# Editing a minibinder against a DUF2190 family protein

The target is a DUF2190 family protein.

Target sequence: MANTFKLKTKPSLTTSLAAYYTVPSSTTAVVLGISLANITSGSVTADVLVVSDTSDTETNANTYLGKGLPIPAGGTLEIMQGNKLVLQTTDAIQAKASATSSVDLLISVMEIT

Starting binder sequence: MADQLRRKGYSDDKLVEIARDLYEYLAPGSPEARRKLEALERAKGKSDAEFDDAFNDFMDEIQ

Co-folded model of the target and the binder:
């Protein structure tokens, strides 16, 4: 068993929700941070959705960490705010932005195998 | 958080390892985080409730 710290990066989110981190098999993930950076000169918004796989013994619904999060020009949001989120194999973090070429995403995780 | 990890089958020793790695990654040099990590280490072998309280108290510190 090992604890591994990983950074997932996705420049330029699209306007459709897509998964940018999916917990690998036989893995528990602790999400340490989610950063959304507006790289444009205009205001944009972003959505971040936790996708919960219902195949384990706990039944959860998919739930937004934030929807329509306003990000001012040149601004960055860190939406975990020091909170920790525990995910299991196949759970995912999905995100989108209100405009293409506008929001860069970083996800910091610790994976426990 | 401790309860979720314990239900996944992780031992108290593993939870302390996780906490130590998180301390070094998120809060190295923090005296209060260090104190709470040491309290967690001393809680090994106590009841699950006592250990889990110490673990969660540490996790709240390293925000």
């Amino acid at each position: 068993m090992a604890n591994t710290f990983k950074l997932k990066t996705k420049p330029s989110l699209t306007t459709s929700l897509a998964a940018y981190y999916t917990v690998p098999s036989s893995t528990t993930a602790v999400v340490l941070g989610i950063s959304l950076a507006n790289i444009t000169s205009g205001s944009v918004t972003a959505d971040v959705l936790v996708v919960s796989d219902t195949s384990d013994t706990e039944t959860n619904a998919n739930t937004y960490l934030g929807k329509g999060l306003p990000i001012p020009a040149g601004g960055t949001l860190e939406i975990m705010q020091g909170n920790k989120l525990v995910l299991q194999t196949t759970d995912a973090i999905q995100a989108k932005a209100s405009a293409t070429s506008s929001v860069d995403l970083l996800i910091s995780v610790m994976e426990i195998t | 958080m401790a309860d979720q990890l314990r239900r996944k089958g992780y031992s108290d020793d593993k939870l302390v390892e996780i906490a130590r790695d998180l301390y070094e990654y998120l809060a190295p040099g923090s005296p209060e985080a260090r104190r709470k990590l040491e309290a967690l280490e001393r809680a090994k072998g106590k009841s699950d409730a006592e250990f889990d309280d110490a673990f969660n108290d540490f996790m709240d510190e390293i925000q």

All structures and effects on binding described here are computed, and none has been measured.

## The first loop and its flanking helices

R7L/Y10L lowers predicted affinity relative to the starting binder, which is the first reference. Binder R7, in helix 1, forms a salt bridge with target E58, and Y10, in the following loop, rests against target M1 and I112. Leucine offers neither the charge nor the broad ring, so either edit could be responsible. The edited binder has no reliable placement on the target.

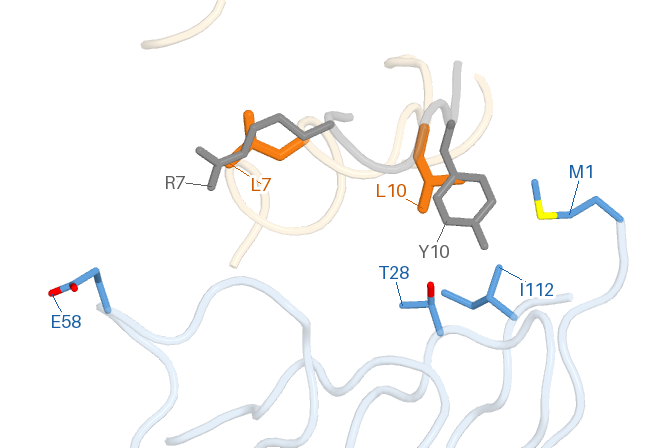
R7L/Y10L is shown with target M1, T28, E58 and I112, with old side chains in gray, new ones in orange and target residues in blue. The close-ups each come from a single predicted structure, whose polar contacts are dashed; the discussion ignores those that don't recur across predictions.

Y10H/L26F is also expected to reduce affinity. Histidine puts a smaller, more polar ring where tyrosine meets target M1 and I112, while phenylalanine enlarges a helix 2 residue that only grazes target L32 and K84. The new contacts are uncertain, leaving weaker loop packing and crowding as possible causes.

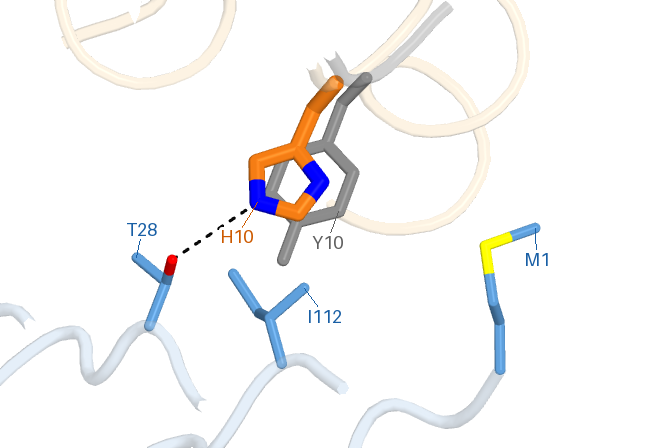
Binder edit Y10H appears beside target M1, T28 and I112.

L22D/Q63E gives a large predicted loss. Binder L22, in helix 2, sits on a hydrophobic patch formed by target strand residues F5, L32 and M110, and the terminal Q63 lies against target G82. No dependable complex emerges. The cost of burying aspartate in that patch is a likely explanation, although Q63E may contribute.

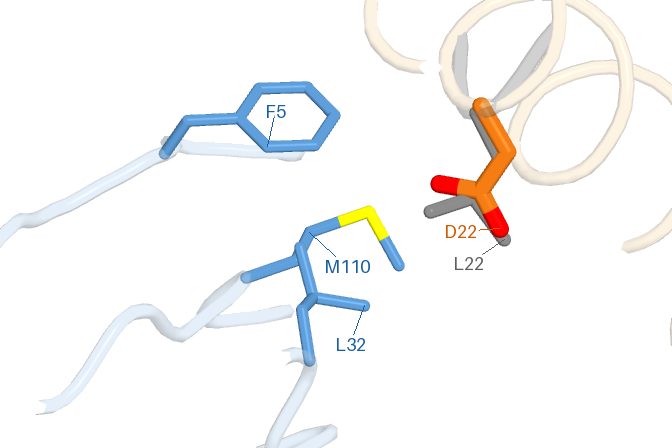
L22D is overlaid on the reference pose, next to target F5, L32 and M110.

With K14R/E17R, predicted affinity is higher, and this design becomes the reference. Both edits lie in helix 2. Like the lysine, binder R14 contacts target M1 and hydrogen-bonds to target N3, but it adds hydrogen bonds to the backbone of target A2 and T113. Its branched guanidinium group thus links the two ends of the target chain, a plausible source of the gain. Binder position 17 only brushes target N3 before and after, and binder Y10 loses its contact with target M1.

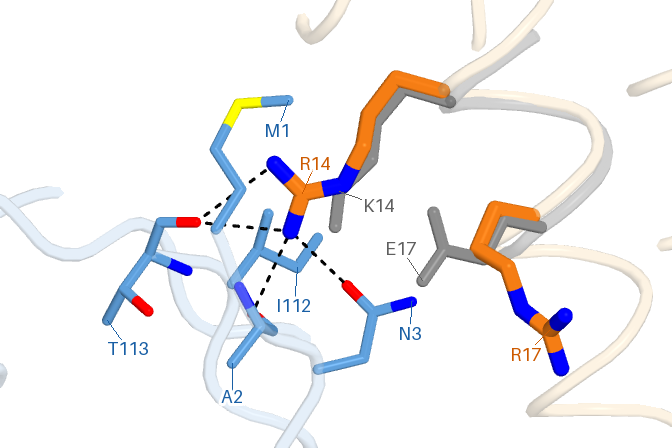
K14R/E17R is shown with target M1, A2, N3, I112 and T113.

## Contacts across the target's strands

R7K/I18H makes the design much less likely to bind, by the model. Binder R7 has no persistent partner in this reference, and lysine keeps its charge. Binder I18, in helix 2, lies against target I112, a nonpolar contact that a polar imidazole probably suits poorly. The model cannot place the new side chains with any certainty.

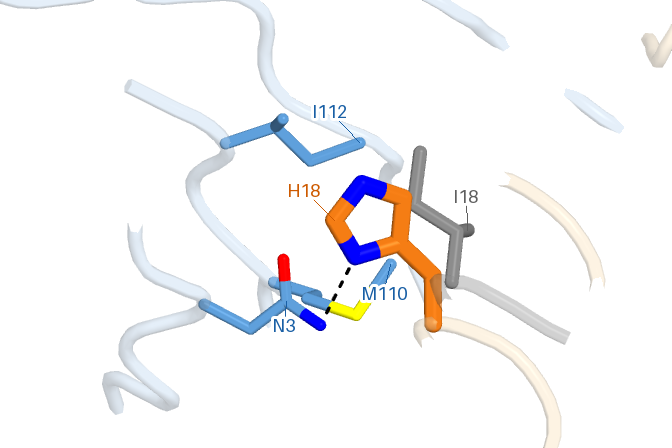
Binder edit I18H is drawn near target N3, M110 and I112.

Predicted affinity is much lower for L5Y/Y10W. Binder L5, in helix 1, lightly touches target T28, V86 and I112, and binder Y10 also leans on I112. Both replacements add bulk around the same target residue and may overfill the space, though no clear bound arrangement is available to confirm this.

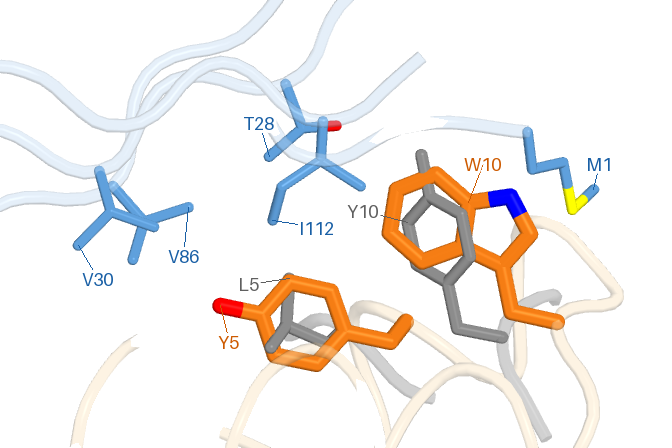
L5Y/Y10W appears with target M1, T28, V30, V86 and I112.

L5F/L26F is expected to reduce affinity sharply. Both leucines sit at the margin of contact, L5 near target T28, V86 and I112, and L26 near target L32 and K84. With phenylalanines there, the binder's position is unresolved. Together with the earlier edits at these sites, this suggests that a light contact need not mean room for a ring.

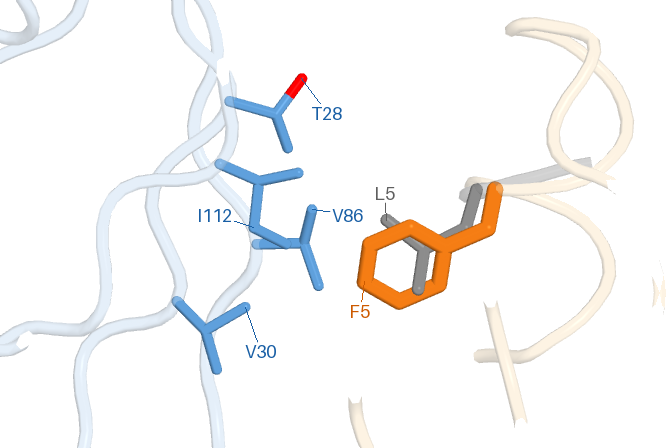
Binder edit L5F is shown beside target T28, V30, V86 and I112.

M1R/Y25Q brings a large predicted loss. Binder M1 lies across target V30, K84 and V86, while Y25 in helix 2 covers target F5 and L32. Charged or polar replacements would plausibly weaken both of these largely nonpolar contacts, and the model settles on no binding mode.

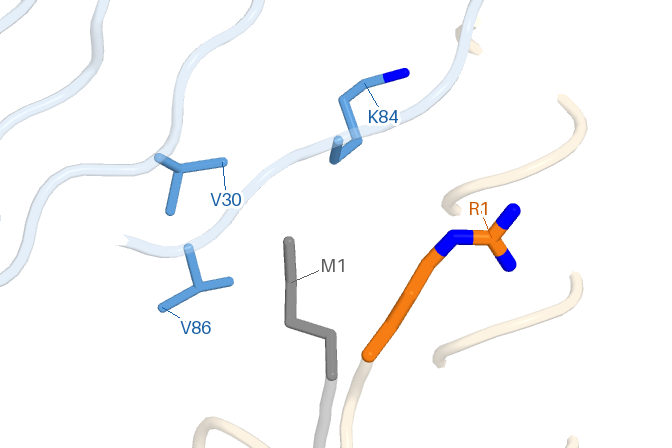
Binder edit M1R is drawn with target V30, K84 and V86.

The K8Y/L22D design is far less likely to bind, by the model. Binder K8, in helix 1, normally rests against target Q88, and binder L22 against target F5, L32 and M110. The new contacts cannot be assigned. A similar result for L22D with a different companion edit supports the inference that this patch disfavors charge.

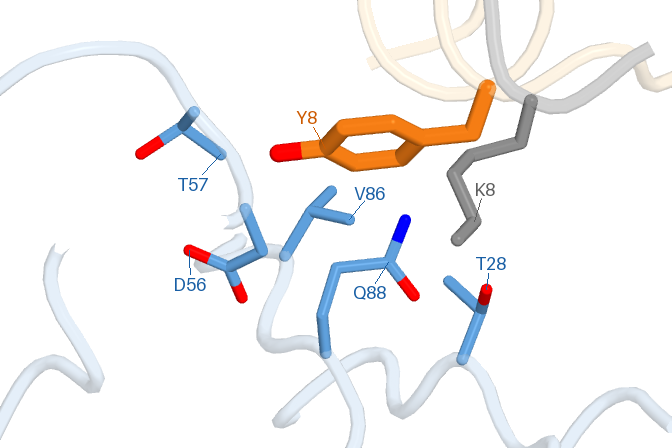
Binder edit K8Y appears among target T28, D56, T57, V86 and Q88.

## The binder's tail and the polar rim

V16I/I62V is expected to enhance affinity, and both edits join K14R/E17R in the reference. Binder position 16, in helix 2, makes no lasting target contact with either side chain. In the tail, I62 packs against target K84, whereas V62 forms a backbone hydrogen bond to it. The smaller side chain may let the main chain approach, although an effect of V16I within the binder is also possible.

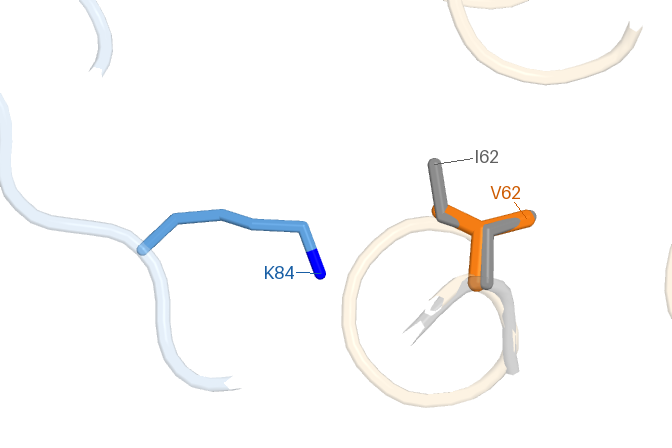
Binder edit I62V is shown next to target K84.

For K8N/R17A, predicted affinity is much lower. Binder K8 lies along target Q88, which the shorter asparagine scarcely reaches, and position 17 stays at the fringe of target N3. The modest contact changes do not fully explain so large an effect. Both edits remove positive charge, and asparagine is a poorer helix former than lysine, either of which may matter.

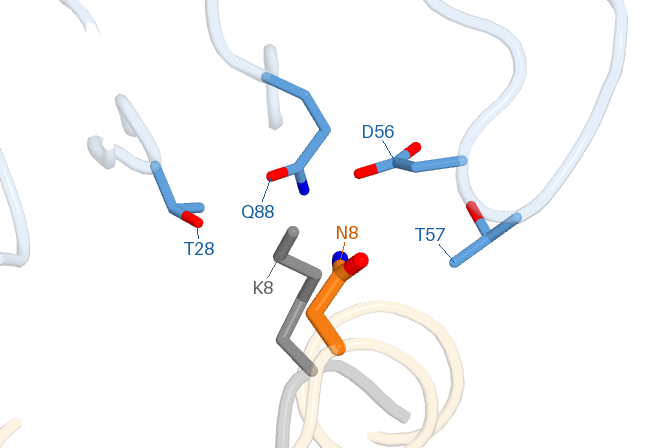
Binder edit K8N is drawn near target T28, D56, T57 and Q88.

## Helix 2 at target N3 and F5

A large predicted loss follows R14K/Y25Q. The first edit removes the guanidinium group of the residue that bonds to the backbone of target A2 and T113, and the second removes the ring over target F5 and L32. Helix 2 probably loses support at both sites, but the resulting complex is too uncertain to show it.

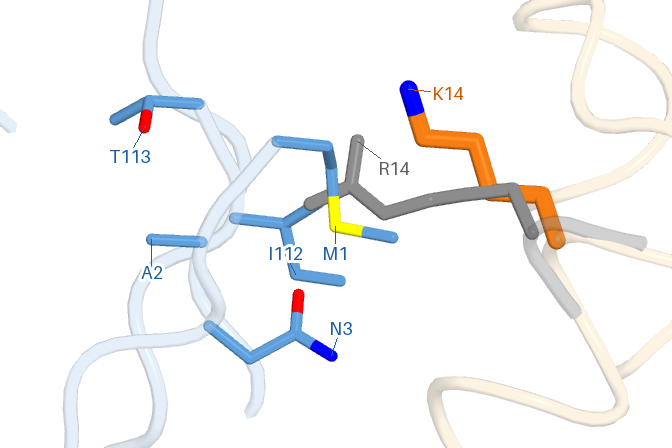
Binder edit R14K appears with target M1, A2, N3, I112 and T113.

R7D/D21H is expected to reduce affinity greatly. Binder D21 hydrogen-bonds to target N3 and sits against target F5, a fit that the bulkier histidine may not reproduce. Binder R7 only skims target T57 here, but aspartate could be repelled by the adjacent target D56 and E58. No reliable placement is found to distinguish these explanations.

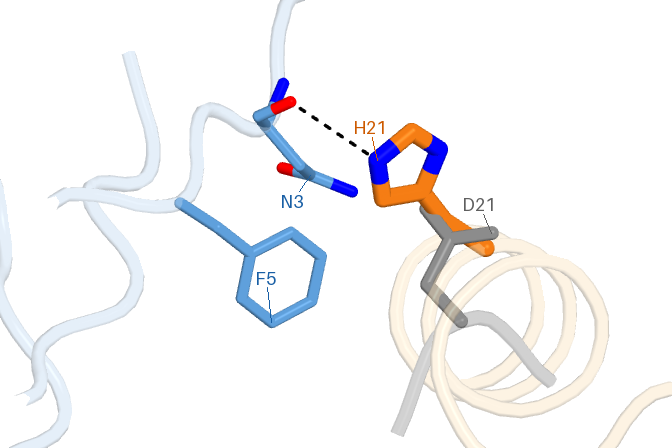
Binder edit D21H is shown beside target N3 and F5.

By the model, Y25F/Q63A leaves the design much less likely to bind. Binder Y25, over target F5 and L32, loses only its hydroxyl, while Q63, against target G82, loses most of its side chain. The bound arrangement becomes unclear, and the old contacts do not readily account for the size of the loss.

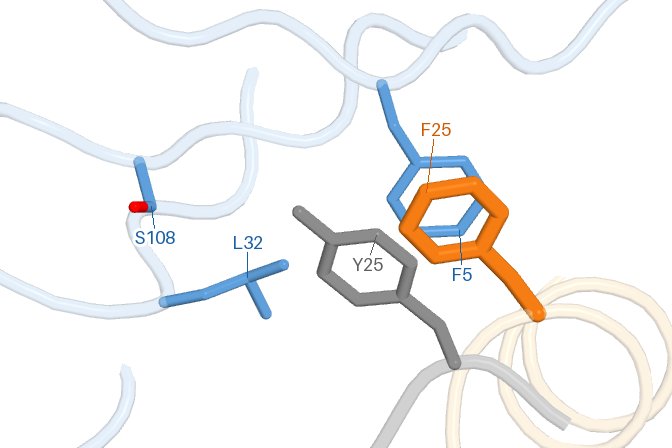
Binder edit Y25F is drawn with target F5, L32 and S108.

## Positions outside the contact surface

S30D/D60N yields a predicted gain and is carried into the reference. Neither binder position 30, in a loop, nor position 60, in helix 4, holds a stable target contact before or after. Elsewhere, binder M1 picks up contact with target K84 and gives up target V30. The contacts offer no direct explanation, though moving a negative charge might alter the binder's conformation or electrostatics.

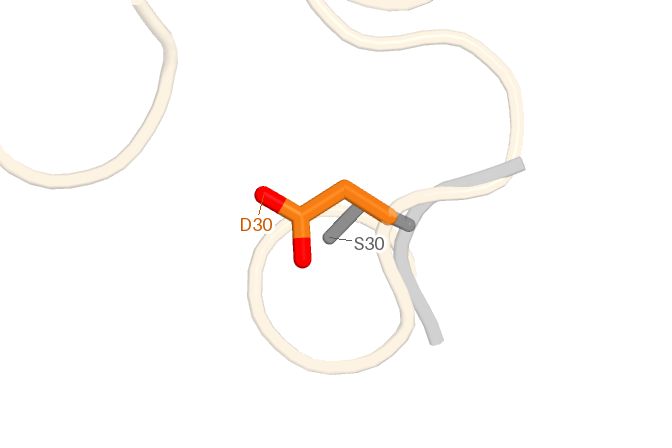
Binder edit S30D is shown with no target residue near enough to draw.

## Helix 1 near target D56 and Q88

K8M/Y25F lowers predicted affinity substantially. In this reference, binder K8 forms a salt bridge with target D56 as well as touching target Q88. Methionine keeps Q88 and adds contact with target T28, but cannot pair with a charge. Binder F25 still covers target F5 and L32. The missing salt bridge is a plausible cause, yet Y25F also appears in an earlier large loss, so its hydroxyl may matter too.

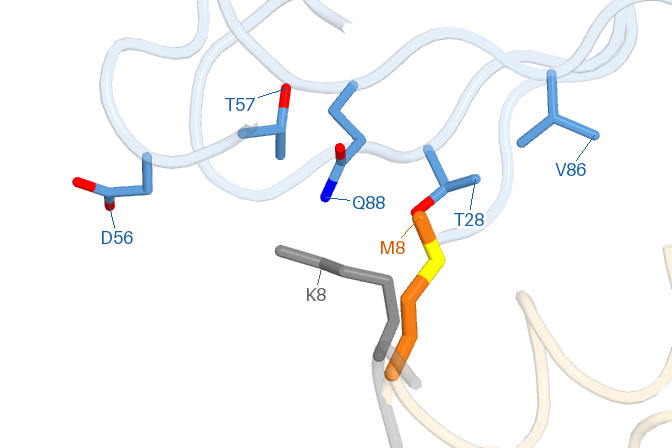
Binder edit K8M appears near target T28, D56, T57, V86 and Q88.

K8R/Y10E results in a large predicted loss. Although still positive, binder R8 lacks the salt bridge to target D56 and only grazes target T28 and Q88. Binder Y10 hydrogen-bonds to target T28 and packs against both it and target I112, whereas E10 retains just a faint contact with I112. Charge alone may be insufficient at position 8, and glutamate seems a poor substitute for the ring.

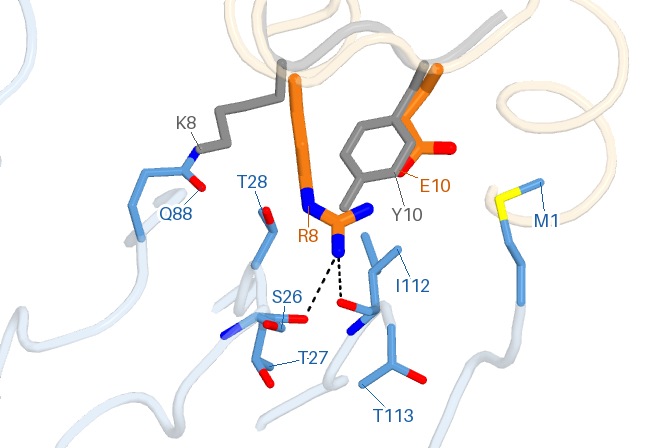
K8R/Y10E is shown with target residues including M1, T28, Q88 and I112.

## The complete interface

The best design carries K14R/V16I/E17R/S30D/D60N/I62V, and its predicted affinity is much higher than that of the starting binder.

Final binder sequence: MADQLRRKGYSDDRLIRIARDLYEYLAPGDPEARRKLEALERAKGKSDAEFDDAFNDFMNEVQ

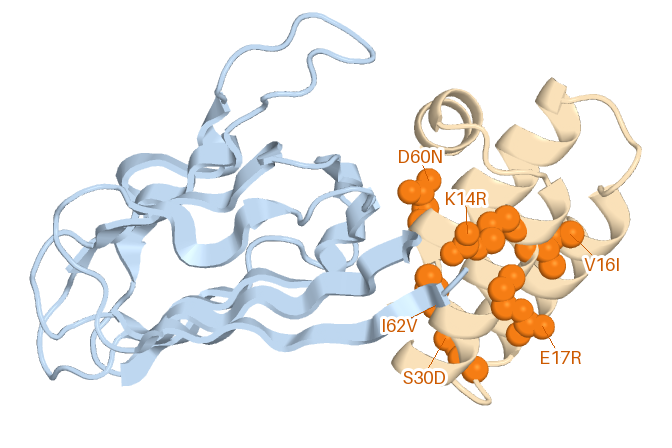
The whole final complex shows the target in pale blue, the binder in pale orange and side chains that differ from the start as orange spheres.

Because all edits come in pairs, preferences at single positions are inferences. The predictions favor a nonpolar face on the target's strands: aliphatic binder I18 on target I112, and binder L22 on target F5, L32 and M110. Tyrosine is favored at binder position 25, over target F5 and L32, and at position 10, against target T28 and I112. Binder M1 and Q4 extend the packing to target V86.

Around this face, the predictions favor polar groups of the right reach. Binder R14 bonds to target N3 and the backbone of A2 and T113, and binder D21 also bonds to N3. Binder R7 and K8 pair with target E58 and D56, respectively. In the tail, binder V62 joins M59 in backbone hydrogen bonding to target K84, and binder Q63 meets target G82.

The predictions argue against charged or polar replacements at binder positions 1, 18 and 22, aromatic bulk at 5 and 26, and replacing K8, Y10, R14, D21 or Y25, even where the substitute looks chemically similar.